Minibinder mutations against prefoldin subunit 1

The target was prefoldin subunit 1 from Agaricales.

Target sequence: MSLSDDTLRKILVQIQQTAVQSQRALQISQQQTAAKDRERRILQLTIDEIGQIEGDVNLYKGVGKMFMMVPRKTMEDELKSQEKELADDITSLNKKSKYLEKQFNDAQAQLRDIVSLVLTQISGELSKNHASPVSPFTKTMTLL

Starting minibinder: LIEILKLLIKVLKTFAKLVKEAMEKAEKYDPDDDDEDAKRRRTLKKRYIELQKEIEKVEEVLRKIEEEDD

Here is the predicted structure of the unmutated complex.
């Protein structure tokens, strides 16, 4: 077993670990995004229903069950605040998902390079005659 | 050499499984993202097919080496 083979094993294990971790985190992030988006949609429908009641009932503001206006406004403000919080959460989750996607794609690119390297070595001799024997191997190790 | 090829196949199969799971979850309902979601599903399908081809290549090489030992 050459030193190059032992290093290759470590790199492959690292690539596998990165792929598993990033894809699992991505799935969780996407599930959280979907759940928060459903929650936000329900809040939007609730806010719209409350708004329809206000508009439908009263062009007559002075009829003026003041007690109805105060509880309704407080509820509307709370619901709008909750909707904003969900929207901010969704934005953060989308950024996290994009990062995790890139991390997985980078790991797959590294794996593809290693497959090509190994298959080339089997088909022929090592590139001993190449001026820089570390080039393809070093790039792969650097990315990890 | 045989051990490296077996590990490579194992890692490739792990990637293929992860991509397949991502494809299945991407098929979940989304009423308004048909262009972006369609591109993403096609990309994932291409990756899965590529991974399967790579697995077949490496498995064939491994079989030839193991047959030579027998």
């Amino acid at each position: 077993m050459s030193l190059s083979d032992d290093t290759l094993r470590k790199i492959l294990v690292q690539i596998q670990q990165t792929a598993v971790q990033s894809q699992r985190a991505l799935q969780i992030s996407q599930q959280q995004t979907a759940a928060k988006d459903r929650e936000r949609r329900i809040l939007q429908l609730t806010i719209d229903e409350i708004g329809q009641i206000e508009g439908d009932v009263n062009l007559y503001k002075g009829v003026g069950k003041m007690f109805m206006m105060v509880p309704r406004k407080t509820m509307e403000d709370e619901l709008k605040s909750q909707e904003k919080e969900l929207a901010d959460d969704i934005t953060s989750l989308n950024k996290k998902s994009k990062y995790l996607e890139k991390q997985f794609n980078d790991a797959q690119a590294q794996l593809r390079d290693i497959v090509s390297l190994v298959l080339t070595q089997i088909s022929g001799e090592l590139s001993k005659n190449h001026a820089s024997p570390v080039s393809p191997f070093t790039k792969t190790m650097t990315l990890l | 050499l045989i051990e490296i090829l077996k590990l490579l196949i194992k890692v490739l199969k792990t990637f293929a499984k992860l991509v397949k799971e991502a494809m299945e979850k991407a098929e979940k309902y989304d009423p308004d993202d048909d262009d972006e979601d369609a591109k993403r599903r096609r990309t994932l399908k291409k990756r899965y097919i590529e991974l399967q081809k790579e697995i077949e290549k490496v498995e064939e090489v491994l079989r030839k080496i193991e047959e030579e030992d027998d």

The effect of each mutation was inferred from a predicted complex, so structures and outcomes alike were computed rather than measured.

Round 1 introduced Y29L, which left predicted binding about the same. Tyr29, in a loop of the binder, had made no consistent contact with the target, and leucine only grazed the target's Gln30. Elsewhere, binder Ile4 picked up packing against target Leu8. The loop position seemed too peripheral for the swap to matter, and the starting sequence remained the working design.

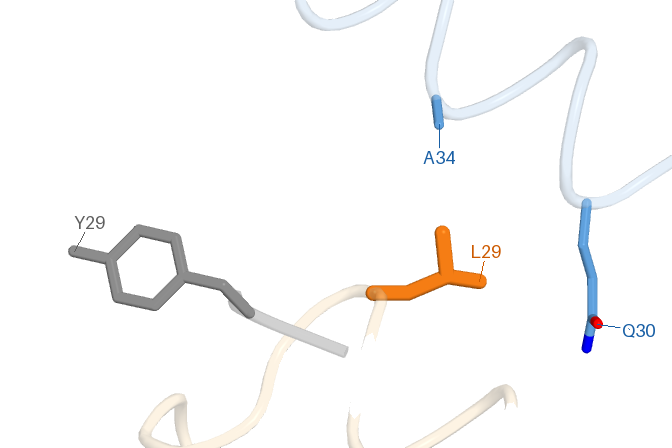
Y29L near target Gln30 and Ala34, with the old binder laid onto the new pose, the old side chain in gray, the new one in orange and target residues in blue. The close-ups each come from a single predicted structure, whose polar contacts are dashed; the description keeps to bonds found in a majority of the models.

In round 2, L5I scored level with the working design. Leu5, in the binder's first helix, lay against target Ile122, and isoleucine, equal in size and similarly hydrophobic, did the same. Binder Ile4 again reached target Leu8, while binder Leu1 lost its hold on Ile122. The mutation was not kept.

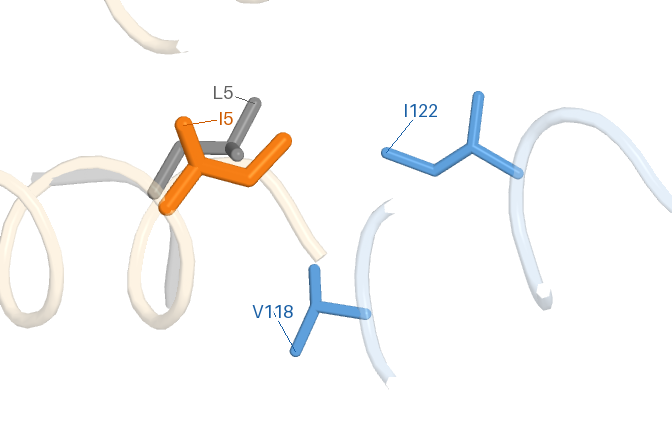
L5I beside target Val118 and Ile122.

Round 3 combined L7T and L12G, and the pair was predicted to weaken binding. Both positions were in the first helix. Binder Leu7 had packed against target Arg9 and Leu12, and the shorter threonine held only the latter. The binder's own Leu12 had rested on target Leu111 and Val115, whereas glycine scarcely reached Leu111. New packing by binder Ile4 and Val11 did not make up the difference. Lost hydrophobic surface was a likely cause, and glycine also tends to destabilize helices, but the two effects could not be separated. Both mutations were dropped.

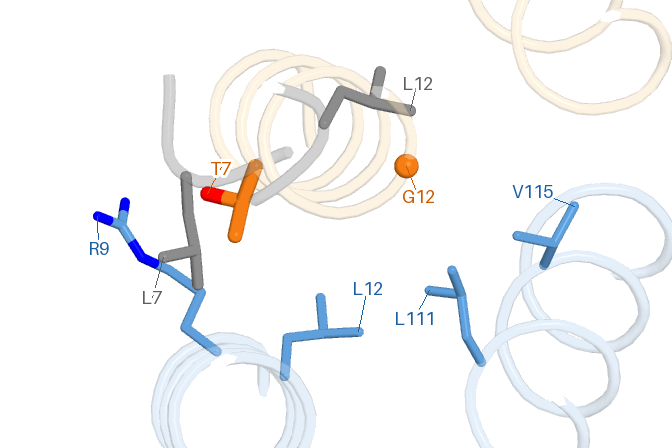
L7T and L12G with target Arg9, Leu12, Leu111 and Val115.

L8V, in round 4, was not expected to change affinity appreciably. Leu8 of the first helix had spanned target Leu12 and Val115. The smaller valine kept only Leu12, against which binder Val11 now packed as well. That neighbor may have offset the shorter reach, and the working design stayed as it was.

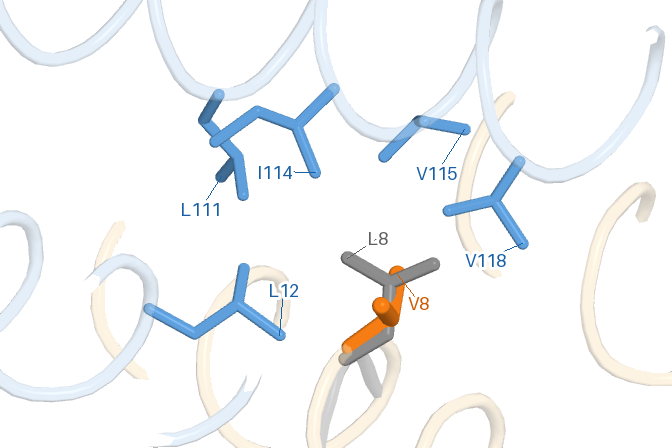
L8V among target Leu12, Leu111, Ile114, Val115 and Val118.

Round 5 tested R47Q, which was predicted to strengthen binding. Arg47, in the binder's second helix, had formed a hydrogen bond to target Asn105 and packed against target Gln108. Glutamine formed hydrogen bonds to both. Its neutral amide can donate and accept such bonds, which plausibly suited these amide side chains better than the long, charged arginine did. R47Q became part of the working design.

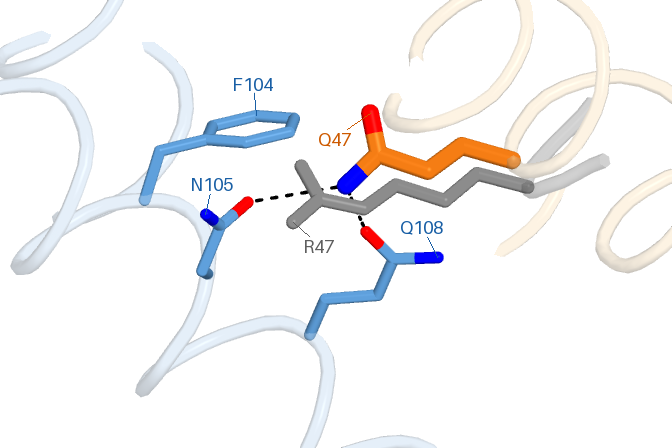
R47Q facing target Phe104, Asn105 and Gln108.

With I65E in round 6, predicted affinity hardly moved. Ile65, late in the second helix, had only brushed target Ile122, as did the glutamate, although binder Val61 stopped packing against that residue. A charge was probably tolerated because the position lay at the rim of the hydrophobic patch. Ile65 was retained.

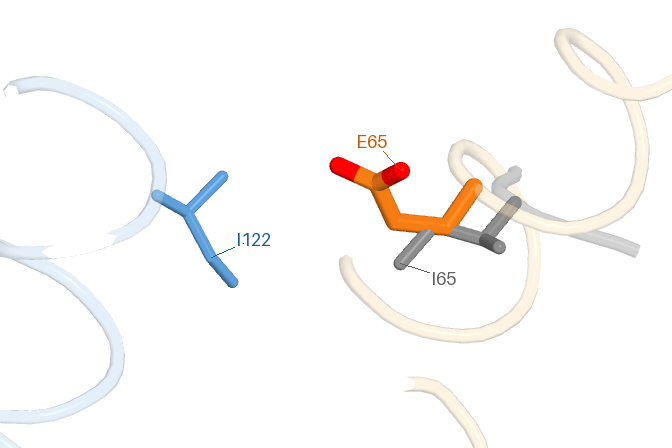
I65E near target Ile122.

Round 7 paired L8V with L12Y and scored about the same as the working design. Binder Leu8 by then contacted target Leu12, Val115 and Val118, and valine gave up Val118. Tyrosine at binder position 12 preserved the leucine's packing on target Leu111 and Val115. Binder Val11 gained contact with target Leu12, and binder Val61 lost target Ile122. An aromatic ring evidently fitted at position 12, at least beside a smaller residue 8, but neither mutation was carried forward.

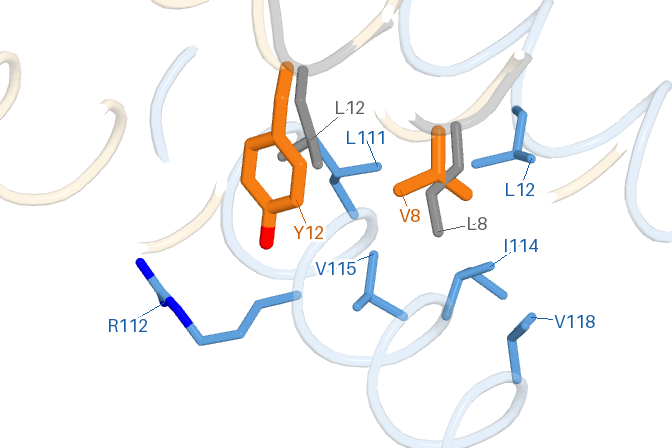
L8V and L12Y against target Leu12, Leu111, Val115 and Val118.

V61A made little difference to predicted binding in round 8. Val61 in the second helix had packed on target Leu119 and Ile122, while alanine made only a glancing contact with Leu119. Since this loss carried no clear cost, the packing probably played a supporting role. The working design kept its valine.

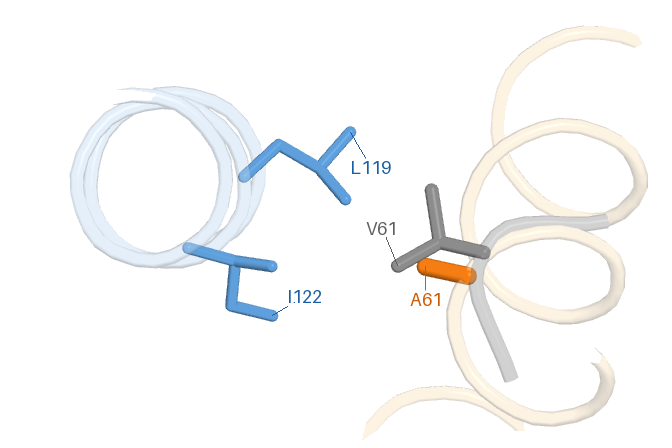
V61A opposite target Leu119 and Ile122.

In round 9, V11W together with K25N was expected to reduce affinity sharply. Val11, midway along the first helix, had sat against target Gln16 and Leu111. Tryptophan lost Leu111 and lay on target Leu12, Val13 and Gln16 instead. Farther along that helix, Lys25 had both packed against and hydrogen-bonded to target Gln27, and asparagine kept only the packing.

The disruption spread to unmutated residues. Binder Thr14 lost its hydrogen bond and packing with target Gln16, and binder Gln47 lost its hydrogen bond to target Gln108. This suggested that the bulky ring had pushed the binder out of position, though the round alone could not separate the two mutations. Neither was kept.

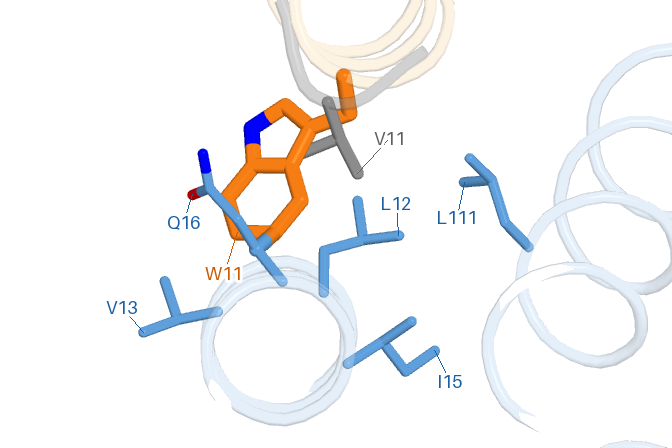
V11W amid target Leu12, Val13, Gln16 and Leu111.

Round 10 tried K25N alone, and it scored on a par with the working design. Asparagine again packed on target Gln27 without the lysine's hydrogen bond, so that bond appeared dispensable. The result pointed to V11W as the main source of the large drop in round 9, presumably because tryptophan was too big for the space valine filled. Lys25 stayed.

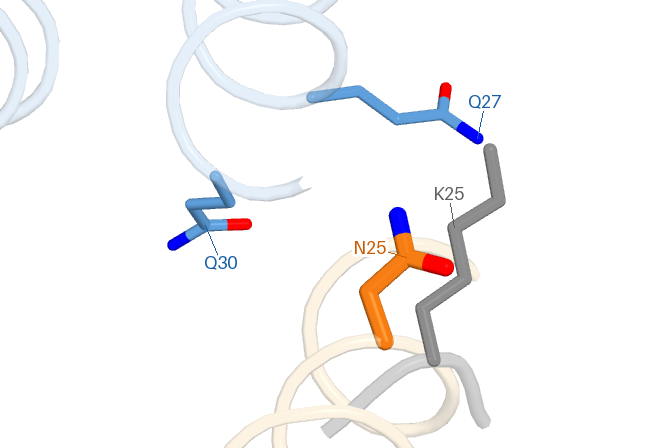
K25N next to target Gln27 and Gln30.

Y29L returned in round 11, now alongside Gln47, and predicted binding was essentially unchanged. The loop tyrosine had just skimmed target Gln31, whereas leucine packed against target Gln30. Resting a hydrophobic side chain on this polar surface apparently offered little, and the mutation was set aside.

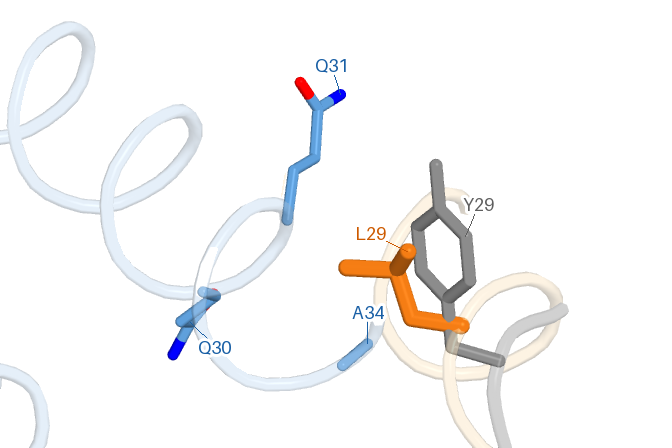
Y29L by target Gln30, Gln31 and Ala34.

Round 12 made E60A, with no notable effect on expected affinity. Neither the glutamate nor the alanine at this second-helix position had a lasting contact with the target. Both residues sit well in helices, so there was little reason for a change, and the working design was left alone.

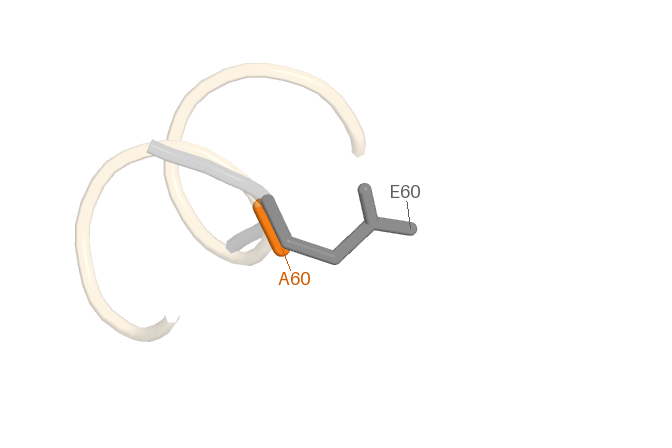
E60A, with no target residue close enough to be drawn.

L5K and L8T, made together in round 13, scored close to the working design. Lysine at binder position 5 still packed on target Ile122, presumably through the hydrocarbon part of its side chain. Threonine at position 8 only lightly touched target Leu12, Val115 and Val118, all of which leucine had packed against. As in the L8V variants, binder Val11 gained contact with target Leu12 and may have compensated. This stretch of the first helix thus tolerated some polarity, but neither mutation was adopted.

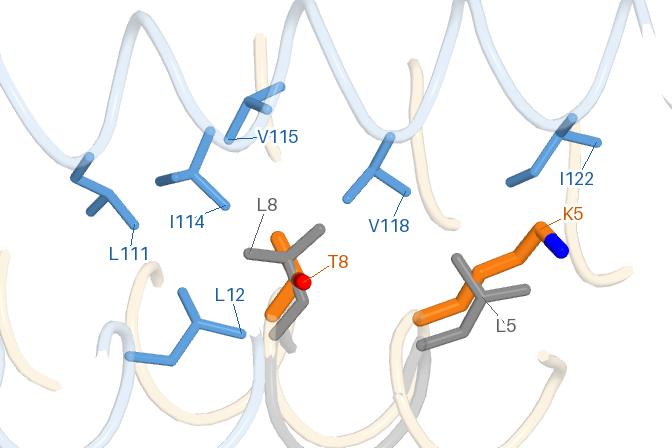
L8T and L5K with target Leu12, Val115, Val118 and Ile122.

In round 14, E54Y was predicted to bind about as well as the working design. Glu54 of the second helix had hardly reached target Val115. Tyrosine packed against both Val115 and target Arg112, and binder Val11 added contact with target Leu12. The contacts did not explain why this extra packing brought no gain. Glu54 remained.

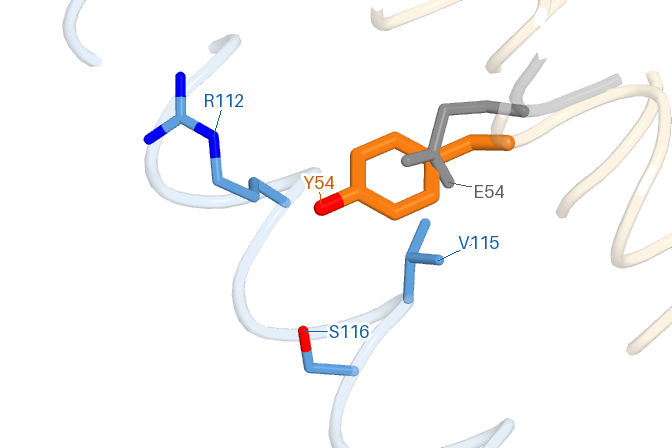
E54Y beside target Arg112, Val115 and Ser116.

Round 15 brought K25Y, which neither raised nor lowered expected affinity to any real extent. The lysine's hydrogen bond and packing with target Gln27 gave way to tyrosine packing on target Gln30 and Gln31. With lysine, asparagine and tyrosine all faring alike, binder position 25 seemed to place few demands on its side chain. The lysine was kept.

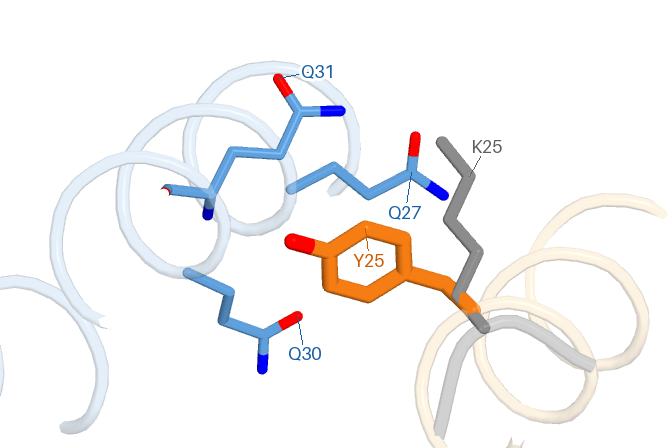
K25Y near target Gln27, Gln30 and Gln31.

The round 16 variant, carrying L1Y and E54G, was expected to be a weaker binder. Leu1, at the binder's nonhelical N terminus, had packed on target Ile122. Tyrosine instead lay against target Glu125 and formed a hydrogen bond to it. Glycine at position 54 lost the glutamate's faint contact with target Val115, and binder Val61 also came off Ile122. Reduced coverage of Ile122, a second helix loosened by glycine, or both could have been responsible. The pair was discarded.

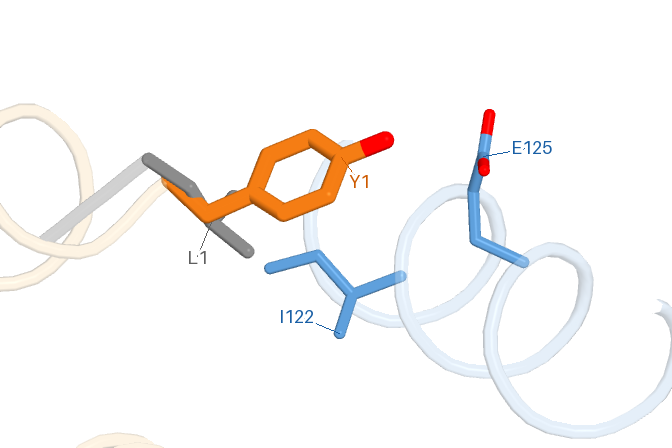
L1Y with target Ile122 and Glu125.

Round 17 combined L1M with V19L and scored above the working design. Methionine at the N terminus kept the leucine's contact with target Ile122. In the first helix, Leu19 packed on target Phe104 as Val19 had, and binder Val11 gained target Leu12. Because the mutated residues kept their partners, the contacts gave no clear explanation. Flexible methionine may have settled better on Ile122, and leucine both reaches farther and favors helices more than valine, but neither mutation was tested alone. Both joined R47Q in the working design.

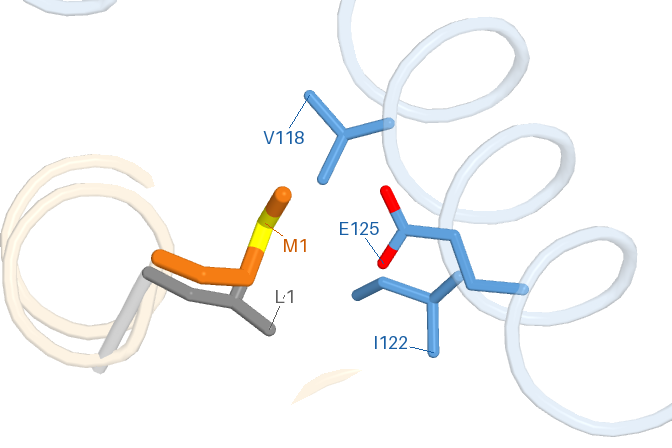
L1M near target Val118, Ile122 and Glu125.

In round 18, Y29L was tried on this updated design and again left predicted binding roughly where it was. The loop tyrosine had no stable target contact, while leucine packed on target Gln30 and Gln31. As before, touching these glutamines appeared to be worth little, and Tyr29 was retained.

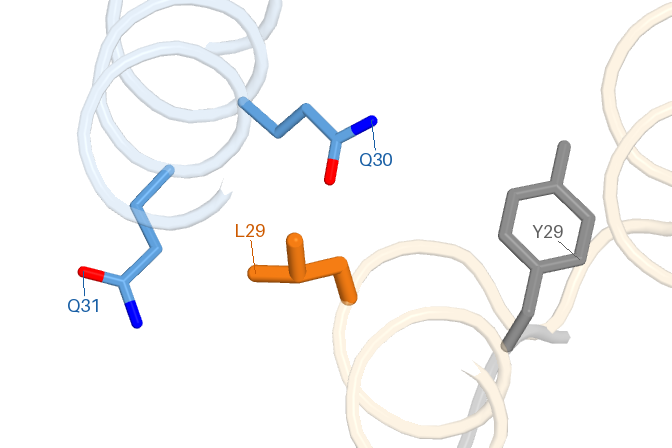
Y29L by target Gln30 and Gln31, with the old binder laid onto the new pose.

The best design overall came from round 17 and carried L1M, V19L and R47Q. It was predicted to bind far more strongly than the starting design, and its interface was modelled with confidence.

Final sequence: MIEILKLLIKVLKTFAKLLKEAMEKAEKYDPDDDDEDAKRRRTLKKQYIELQKEIEKVEEVLRKIEEEDD

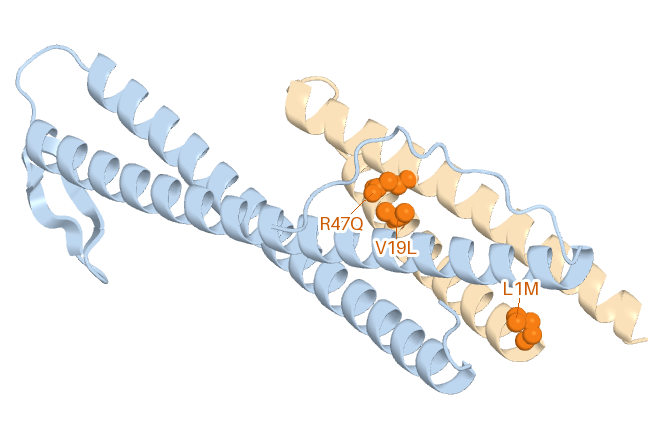
The whole final complex, with the target in pale blue, the binder in pale orange and the side chains that differ from the start as orange spheres.

Taken together, the predictions favored a binder whose first helix laid hydrophobic side chains along the target's helices. Binder Ile4, Leu7, Leu8, Val11 and Leu12 covered the region around target Arg9, Leu12, Leu111 and Val115. Binder Phe15, Leu18 and Leu19 gathered around target Phe104, with Phe15 also reaching target Ile15, Ala19, Ala107, Gln108 and Leu111, and binder Thr14 formed a hydrogen bond to target Gln16. Ile4, Thr14, Phe15 and Leu18 were never mutated, so their importance was inferred from contacts alone.

The favored side chains were a compact one at binder position 11, a sizeable hydrophobic one at 12, and a neutral amide at 47 to pair with target Asn105 and Gln108. Methionine at position 1, on target Ile122, and leucine at 19, on target Phe104, were favored as a pair. Binder positions 5, 8, 25, 29, 60, 61 and 65 accepted the substitutions tried with little predicted effect, and extra packing on target Gln30, Gln31 or Arg112 brought no benefit. The predictions argued most strongly against a bulky ring at position 11. They also disfavored trimming Leu7 and Leu12 together, and combining tyrosine at 1 with glycine at 54. Both of those pairs gave up hydrophobic contact and put glycine into a helix.